# A minibinder against a Colwelliaceae response regulator

The target is a response regulator from Colwelliaceae.

Target sequence: MTDIVNVFYVEDDKDEVELMSLYLNRYNLQPKIVLHIADTVDEAKQMFNLEKYSLALIDWNLPDGTGGDIALHIRNADSSFPIVFLSGLVTVSLVNEAKTYDPEAFLEKDYNKKFIEEIYAILKRDS

Starting binder: SAYLRKLLRMRRAAIGVLRDAQRRVAAFPKDSQEGRDARNLIREARALLERLRGKMERVLGRPVPPV

In silico complex, binder last:
């Protein structure tokens, strides 16, 4: 029996979405992460559901705003829901801005083993 | 140049997935679920790498060799 976990993923680039899916299968880890994808801030606000997802992975740069706009939406409903921000380039300024939303992490999209290990560590902390 | 850096990052990661999947194909019987899953990852990683190559060619204005 394969255990799954549902993760909300906000990313506007379809190639990045495919890469994330491939990368999450790279190490054959358990539980299997099932991604639910929104590609804009507006779609993310429509799709997000506190009961359905265990974690939100939110790219910082989006065509209609930033990941902060989505995090604010989530924090208006639940102060403790696990949020991870993603960026292709992480700066001190971005990390400091993101801290106001109390995220679990702000990760660079390097797709190394540490990246996947942090995602799974966050998922396990909620059990 | 920010877009090209993004493409190169994605290419590096996809190559990593491809190489790991190739090692798994060599490690498991062809008719195992692990072997089938690894072959699926190879196919998908190669498709992504081909799309990234095309995008890199458009940015650079010249051919880019396959992985």
């Amino acid at each position: 029996m394969t255990d799954i976990v549902n993760v909300f993923y906000v990313e506007d680039d379809k190639d990045e979405v495919e890469l994330m899916s491939l990368y999450l299968n790279r190490y054959n880890l358990q539980p299997k992460i099932v991604l639910h994808i929104a590609d804009t801030v507006d779609e993310a606000k429509q799709m997000f559901n506190l009961e359905k997802y265990s974690l939100a992975l939110i790219d910082w740069n989006l065509p209609d705003g930033t990941g902060g706009d989505i995090a604010l939406h989530i924090r208006n409903a639940d102060s403790s829901f696990p949020i991870v921000f993603l960026s292709g380039l992480v700066t001190v300024s971005l990390v400091n801005e993101a801290k106001t939303y109390d995220p679990e992490a702000f990760l660079e999209k390097d797709y190394n083993k540490k990246f996947i290990e942090e995602i799974y560590a966050i998922l396990k902390r909620d059990s | 140049s920010a877009y090209l850096r993004k493409l190169l990052r994605m290419r590096r990661a996809a190559i990593g997935v491809l190489r790991d999947a190739q090692r798994r194909v060599a490690a498991f019987p062809k008719d195992s679920q692990e072997g089938r899953d690894a072959r699926n990852l190879i196919r998908e990683a190669r498709a992504l790498l081909e799309r990234l190559r095309g995008k890199m060619e458009r940015v650079l204005g010249r051919p880019v060799p396959p992985v």

All structures and outcomes here come from computational prediction, and real binding may differ.

## Around the target's Leu19, Leu22 and Arg26

The first candidate makes three swaps in the binder: Met10Ile, Glu44Phe and Leu48Ile. Met10, on the first helix, packs against target Asp15, Glu16 and Leu19. On the second, Glu44 touches target Leu22, and Leu48 meets Asp15, Leu19 and Leu22. The combination is predicted to reduce affinity sharply, so the starting design remains the incumbent, the best so far. Phe44 keeps its contact, but both isoleucines lose target Asp15, and Ile48 trades Leu22 for Glu18. Branching near the backbone may spoil the fit, though no single swap can be blamed.

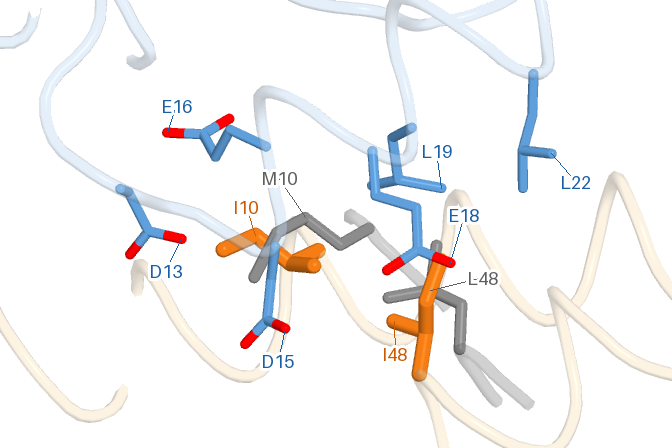
Met10Ile and Leu48Ile near target Asp15, Leu19 and Leu22, with old side chains gray, new ones orange and target residues blue. Each close-up shows one of several predicted models, with close polar atoms joined by dashes; the text counts only contacts that most of the models share.

Next come Gly16Ser, Asp20Glu and Glu44Tyr. Binder Gly16 grazes target Arg26, Asp20 forms a salt bridge with it, and Glu44 rests on Leu22. The target is expected to be bound about as well as by the incumbent, which stays. Ser16 hydrogen-bonds to target Arg26, Glu20 packs on Arg26 and Tyr27 without the salt bridge, and Tyr44 still meets Leu22. Gains and losses may cancel.

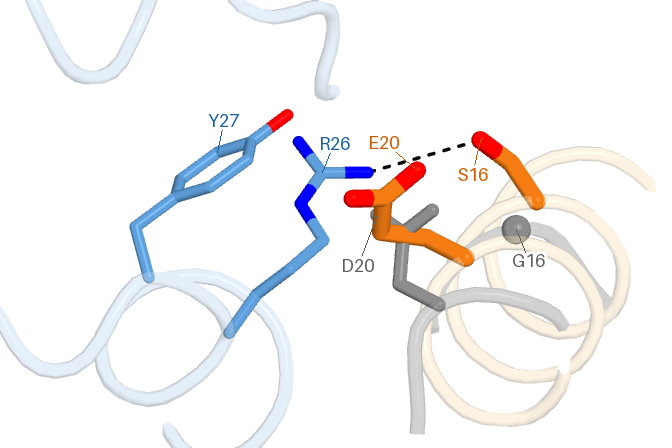
Asp20Glu and Gly16Ser beside target Arg26 and Tyr27.

Ala14Lys replaces a small binder residue that just brushes target Leu19. The predicted consequence is greatly weakened binding, and the swap is dropped. The complex cannot be placed reliably; a long, charged side chain probably fits poorly beside this leucine.

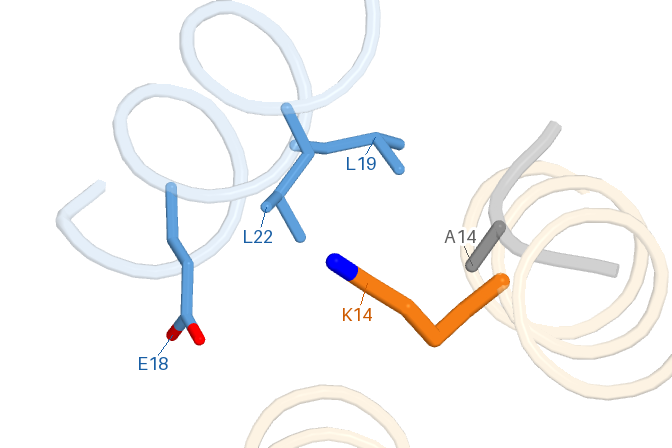
Ala14Lys near target Glu18, Leu19 and Leu22.

Another candidate combines Val17Phe, Ala45Lys and Arg51Tyr. Binder Val17 lies against target Leu22, Tyr23 and Arg26, Ala45 skims Leu22, and Arg51 pairs with Asp15 and Glu18. The set is modelled as strongly affinity-reducing and is discarded. With no dependable binding geometry, the cause is uncertain: removing Arg51's salt bridges or putting a charge beside target Leu22 could each contribute.

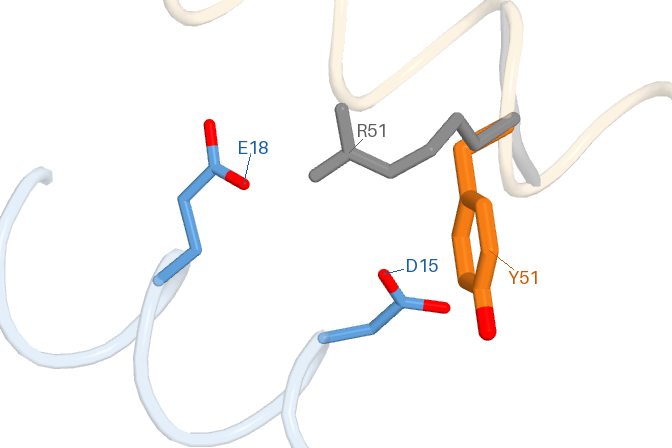
Arg51Tyr near target Asp15 and Glu18, with the variant overlaid on the earlier design's pose.

Met10Val, Ala14Phe and Arg24Tyr all alter the first helix. Met10 spans target Asp15, Glu16 and Leu19, Ala14 grazes Leu19, and Arg24 hydrogen-bonds to the Arg26 backbone. The target is predicted to be bound far worse than by the incumbent, which stands. Val10 keeps only target Leu19, Tyr24 loses the hydrogen bond, and Phe14 presses on Glu18, Leu19 and Leu22. Binder Val17 also leaves target Leu22, so the new ring may be wedging the surfaces apart.

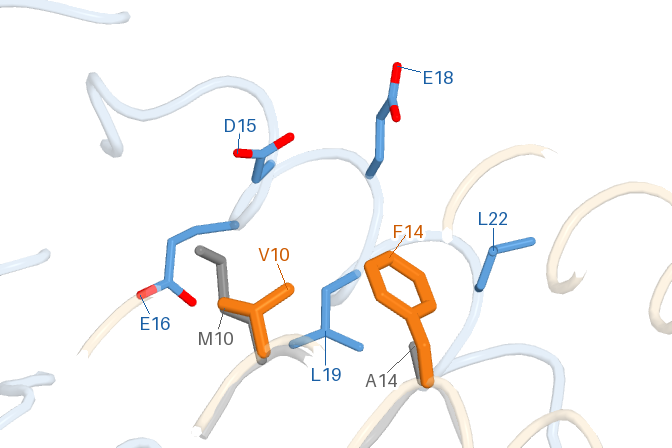
Met10Val and Ala14Phe among target Glu16, Glu18, Leu19 and Leu22.

## The acidic patch at Asp13 and Asp15

Lys6Leu, Leu48Phe and Leu52Glu follow. Binder Lys6 forms a salt bridge with target Asp13 and touches Glu16, Leu48 covers Asp15, Leu19 and Leu22, and Leu52 lies at the edge of Asp15. The computed consequence is weakened binding, and none is kept. Leu6 loses the salt bridge, Phe48 adds target Glu18, and Glu52 puts a negative charge near Asp15, which loses its pairing with binder Arg51. Repulsion is one plausible cause.

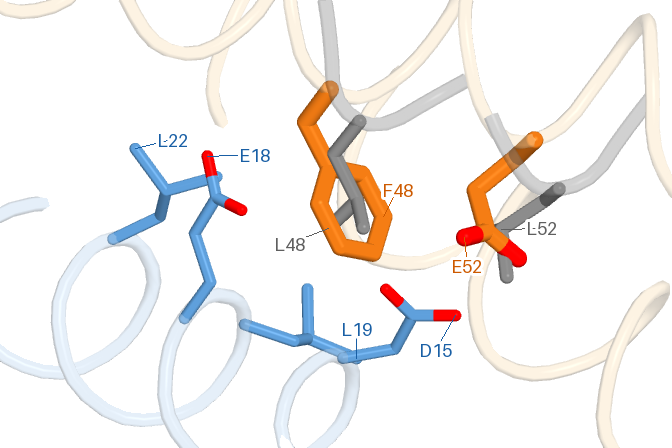
Leu48Phe and Leu52Glu near target Asp15, Glu18, Leu19 and Leu22.

Lys55Arg changes a second-helix residue that forms a salt bridge with target Asp15. The swap is predicted to enhance affinity, and this candidate becomes the incumbent. Arg55 bridges both Asp13 and Asp15 of the target. Its broad, flat end probably engages this patch better than lysine's compact amine.

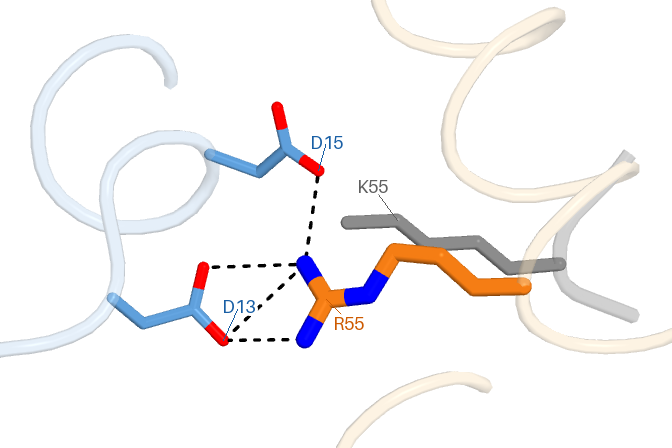
Lys55Arg beside target Asp13 and Asp15.

## The surface around Leu22 and Tyr23

Val17Phe, Leu41Gln and Glu44Arg are added to the new incumbent. Here binder Val17 only skims target Leu22, Tyr23 and Arg26, while Leu41 packs on Arg26 and Glu44 on Leu22. The target is expected to be bound better, and all three swaps are carried forward. Phe17 packs against all three of valine's neighbours, and its backbone hydrogen-bonds to target Tyr23, as does that of binder Ala13. Gln41 has no lasting contact, while Arg44 adds a salt bridge to target Glu18 and a hydrogen bond to Ser21. Fuller packing may help, but this candidate cannot apportion the credit.

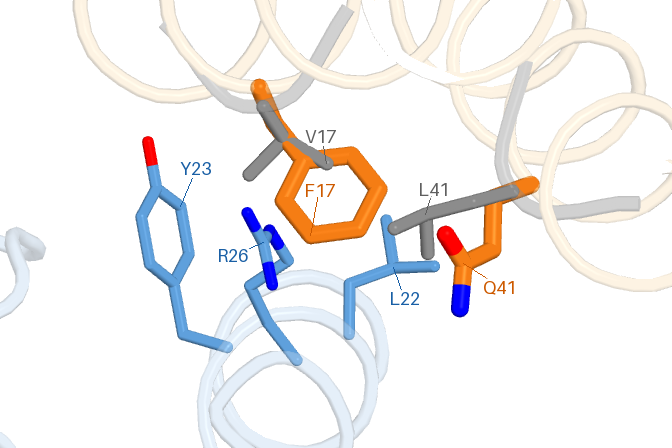
Val17Phe and Leu41Gln near target Leu22, Tyr23 and Arg26.

The next candidate carries Phe17Val, Arg44Asp and Arg55Lys. Binder Phe17 sits on target Leu22, Tyr23 and Arg26, Arg44 reaches Glu18, Ser21 and Leu22, and Arg55 holds Asp13 and Asp15. The modelled consequence is weakened binding, so the incumbent stays. Val17 still packs but loses the backbone hydrogen bond, Asp44 brings like charge near target Glu18, and Lys55 holds only Asp15. Any of these could contribute.

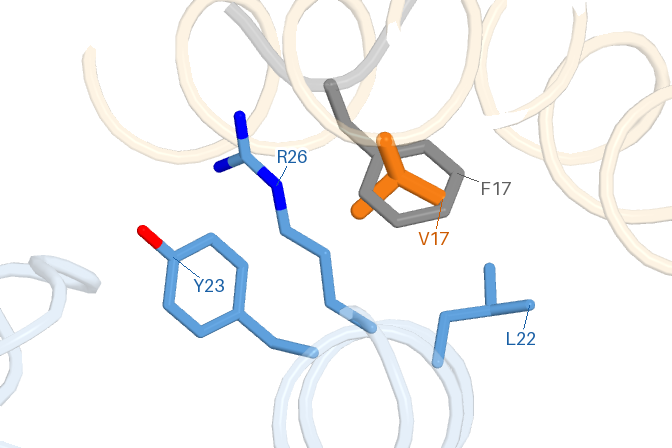
Phe17Val against target Leu22, Tyr23 and Arg26.

## Along both binder helices

Met10Val, now alone, shortens the side chain lying on target Asp15, Glu16 and Leu19. The swap is computed to be affinity-neutral and is not adopted. Val10 retains target Glu16 and Leu19, which apparently suffices. This suggests that the earlier loss with Met10Val owes more to Ala14Phe or Arg24Tyr.

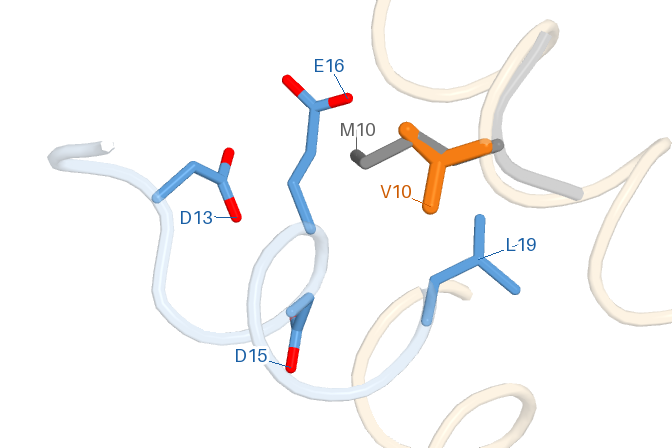
Met10Val near target Asp15, Glu16 and Leu19.

Phe17Val, Arg44Glu and Arg55Lys restore three starting residues, replacing the ring on target Leu22, Tyr23 and Arg26 and the arginines paired with Glu18, Asp13 and Asp15. The target is predicted to be bound worse than by the incumbent, which remains. Val17 lacks the hydrogen bond to target Tyr23, Glu44 touches only Leu22, and Lys55 misses Asp13. Gln41 is still present, so it seems unable to sustain the gains alone.

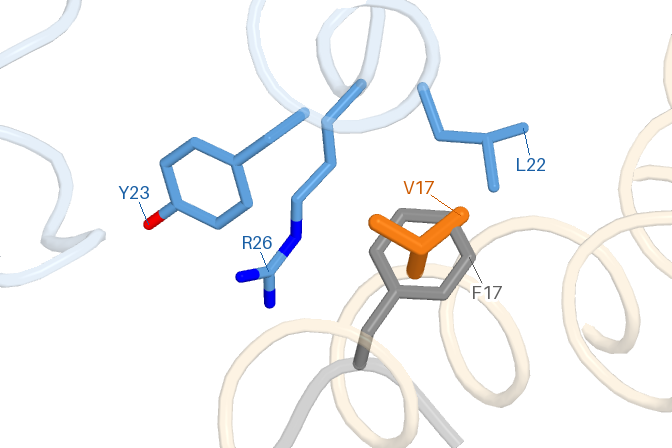
Phe17Val beside target Leu22, Tyr23 and Arg26.

Lys6Ile removes the binder lysine that pairs with target Asp13 and packs on Glu16. The expected consequence is preserved binding, with no change of incumbent. Ile6 merely brushes target Glu16. The salt bridge appears dispensable, perhaps because binder Arg55 also engages Asp13.

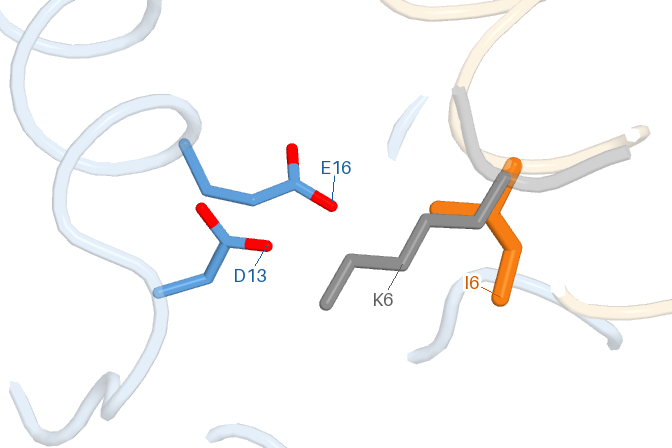
Lys6Ile near target Asp13 and Glu16.

Arg44Gln alters the side chain that meets target Glu18, Ser21 and Leu22. It is predicted to be affinity-neutral and is not kept. Gln44 retains only the packing on Leu22, so arginine's polar contacts probably add little, as is common where water competes for them.

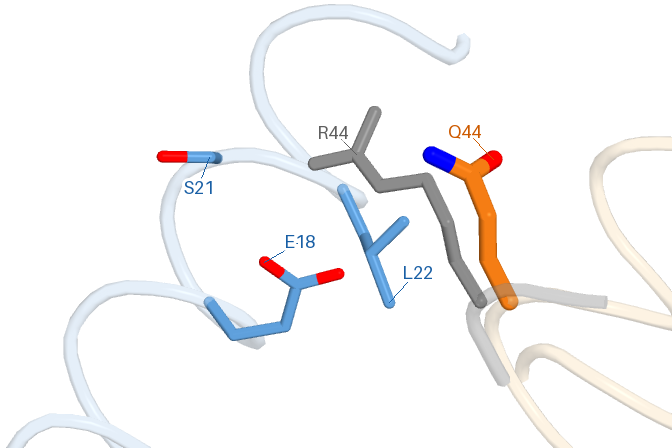
Arg44Gln near target Glu18, Ser21 and Leu22.

Arg55Tyr replaces the binder's bridge to target Asp13 and Asp15. The target is expected to be bound about as well as by the incumbent, which holds. Tyr55 hydrogen-bonds to Asp15. A large, flat hydrogen-bond donor may therefore matter more here than charge.

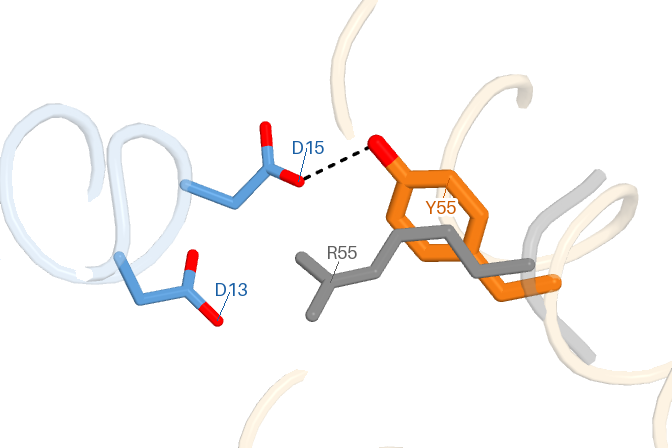
Arg55Tyr beside target Asp13 and Asp15.

Arg44Glu reverses the charge of the residue contacting target Glu18, Ser21 and Leu22. The computed consequence is preserved binding, and Arg44 stays. Glu44 still packs on target Leu22, while binder Arg51 takes over the salt bridge to Glu18. The loss on restoring three starting residues thus probably comes from Phe17Val, Arg55Lys or both.

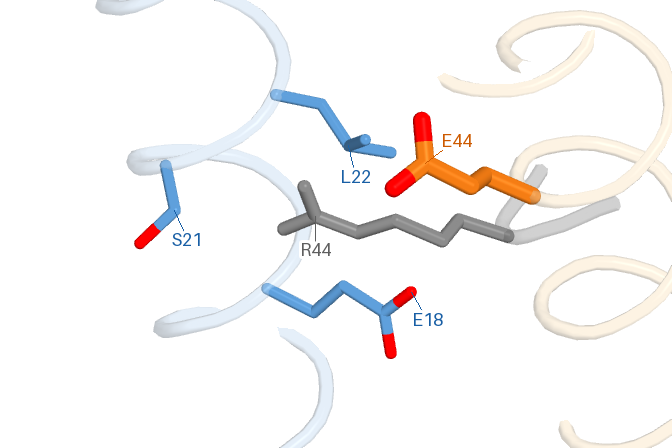
Arg44Glu near target Glu18, Ser21 and Leu22.

Ala14Val enlarges the binder residue at the edge of target Leu19. The swap is modelled as affinity-neutral and is not adopted. Val14 packs on Leu19, suggesting room for a modest nonpolar group but little reward for it.

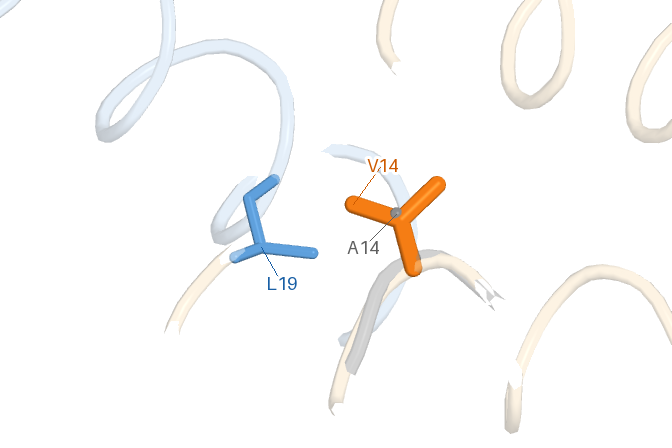
Ala14Val against target Leu19.

## The whole interface

The best design carries Val17Phe, Leu41Gln, Glu44Arg and Lys55Arg. It is predicted to bind far better than the starting design, with a confidently modelled interface.

Final binder: SAYLRKLLRMRRAAIGFLRDAQRRVAAFPKDSQEGRDARNQIRRARALLERLRGRMERVLGRPVPPV

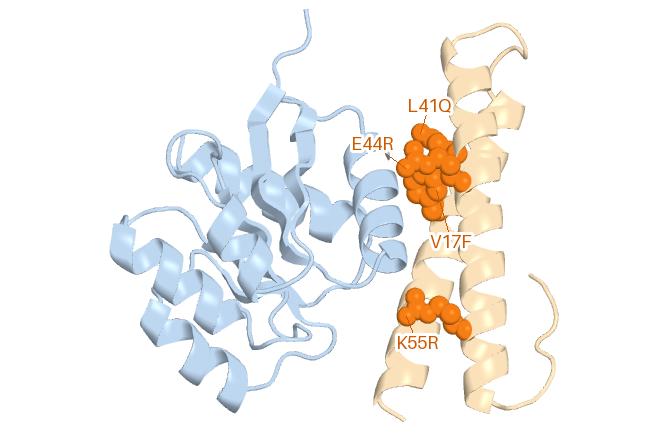
The final complex, with the target pale blue, the binder pale orange and side chains that differ from the start as orange spheres.

The predictions favor a nonpolar core on target Leu19, Leu22 and Tyr23. Binder Met10, Ala13, Phe17 and Leu48 supply it, with valine tolerated at position 10. The aromatic ring at 17 is the likeliest source of its candidate's gain, though it is never tested alone. Position 14 is best kept small, as alanine or valine.

Around that core, the predictions favor complementary polar groups: arginine or tyrosine over lysine at binder position 55, facing target Asp13 and Asp15. The final design also pairs Arg9 with target Glu16, Arg51 with Asp15 and Asp20 with Arg26, although their separate worth is untested. Positions 6 and 44 can give up their salt bridges at little predicted cost.

The clearest thing to avoid is lysine at binder position 14. Phenylalanine there, lysine at 45, replacements for Leu48 or Arg51, and an acid at 52 also warrant caution, though each appears only in combinations predicted to weaken binding.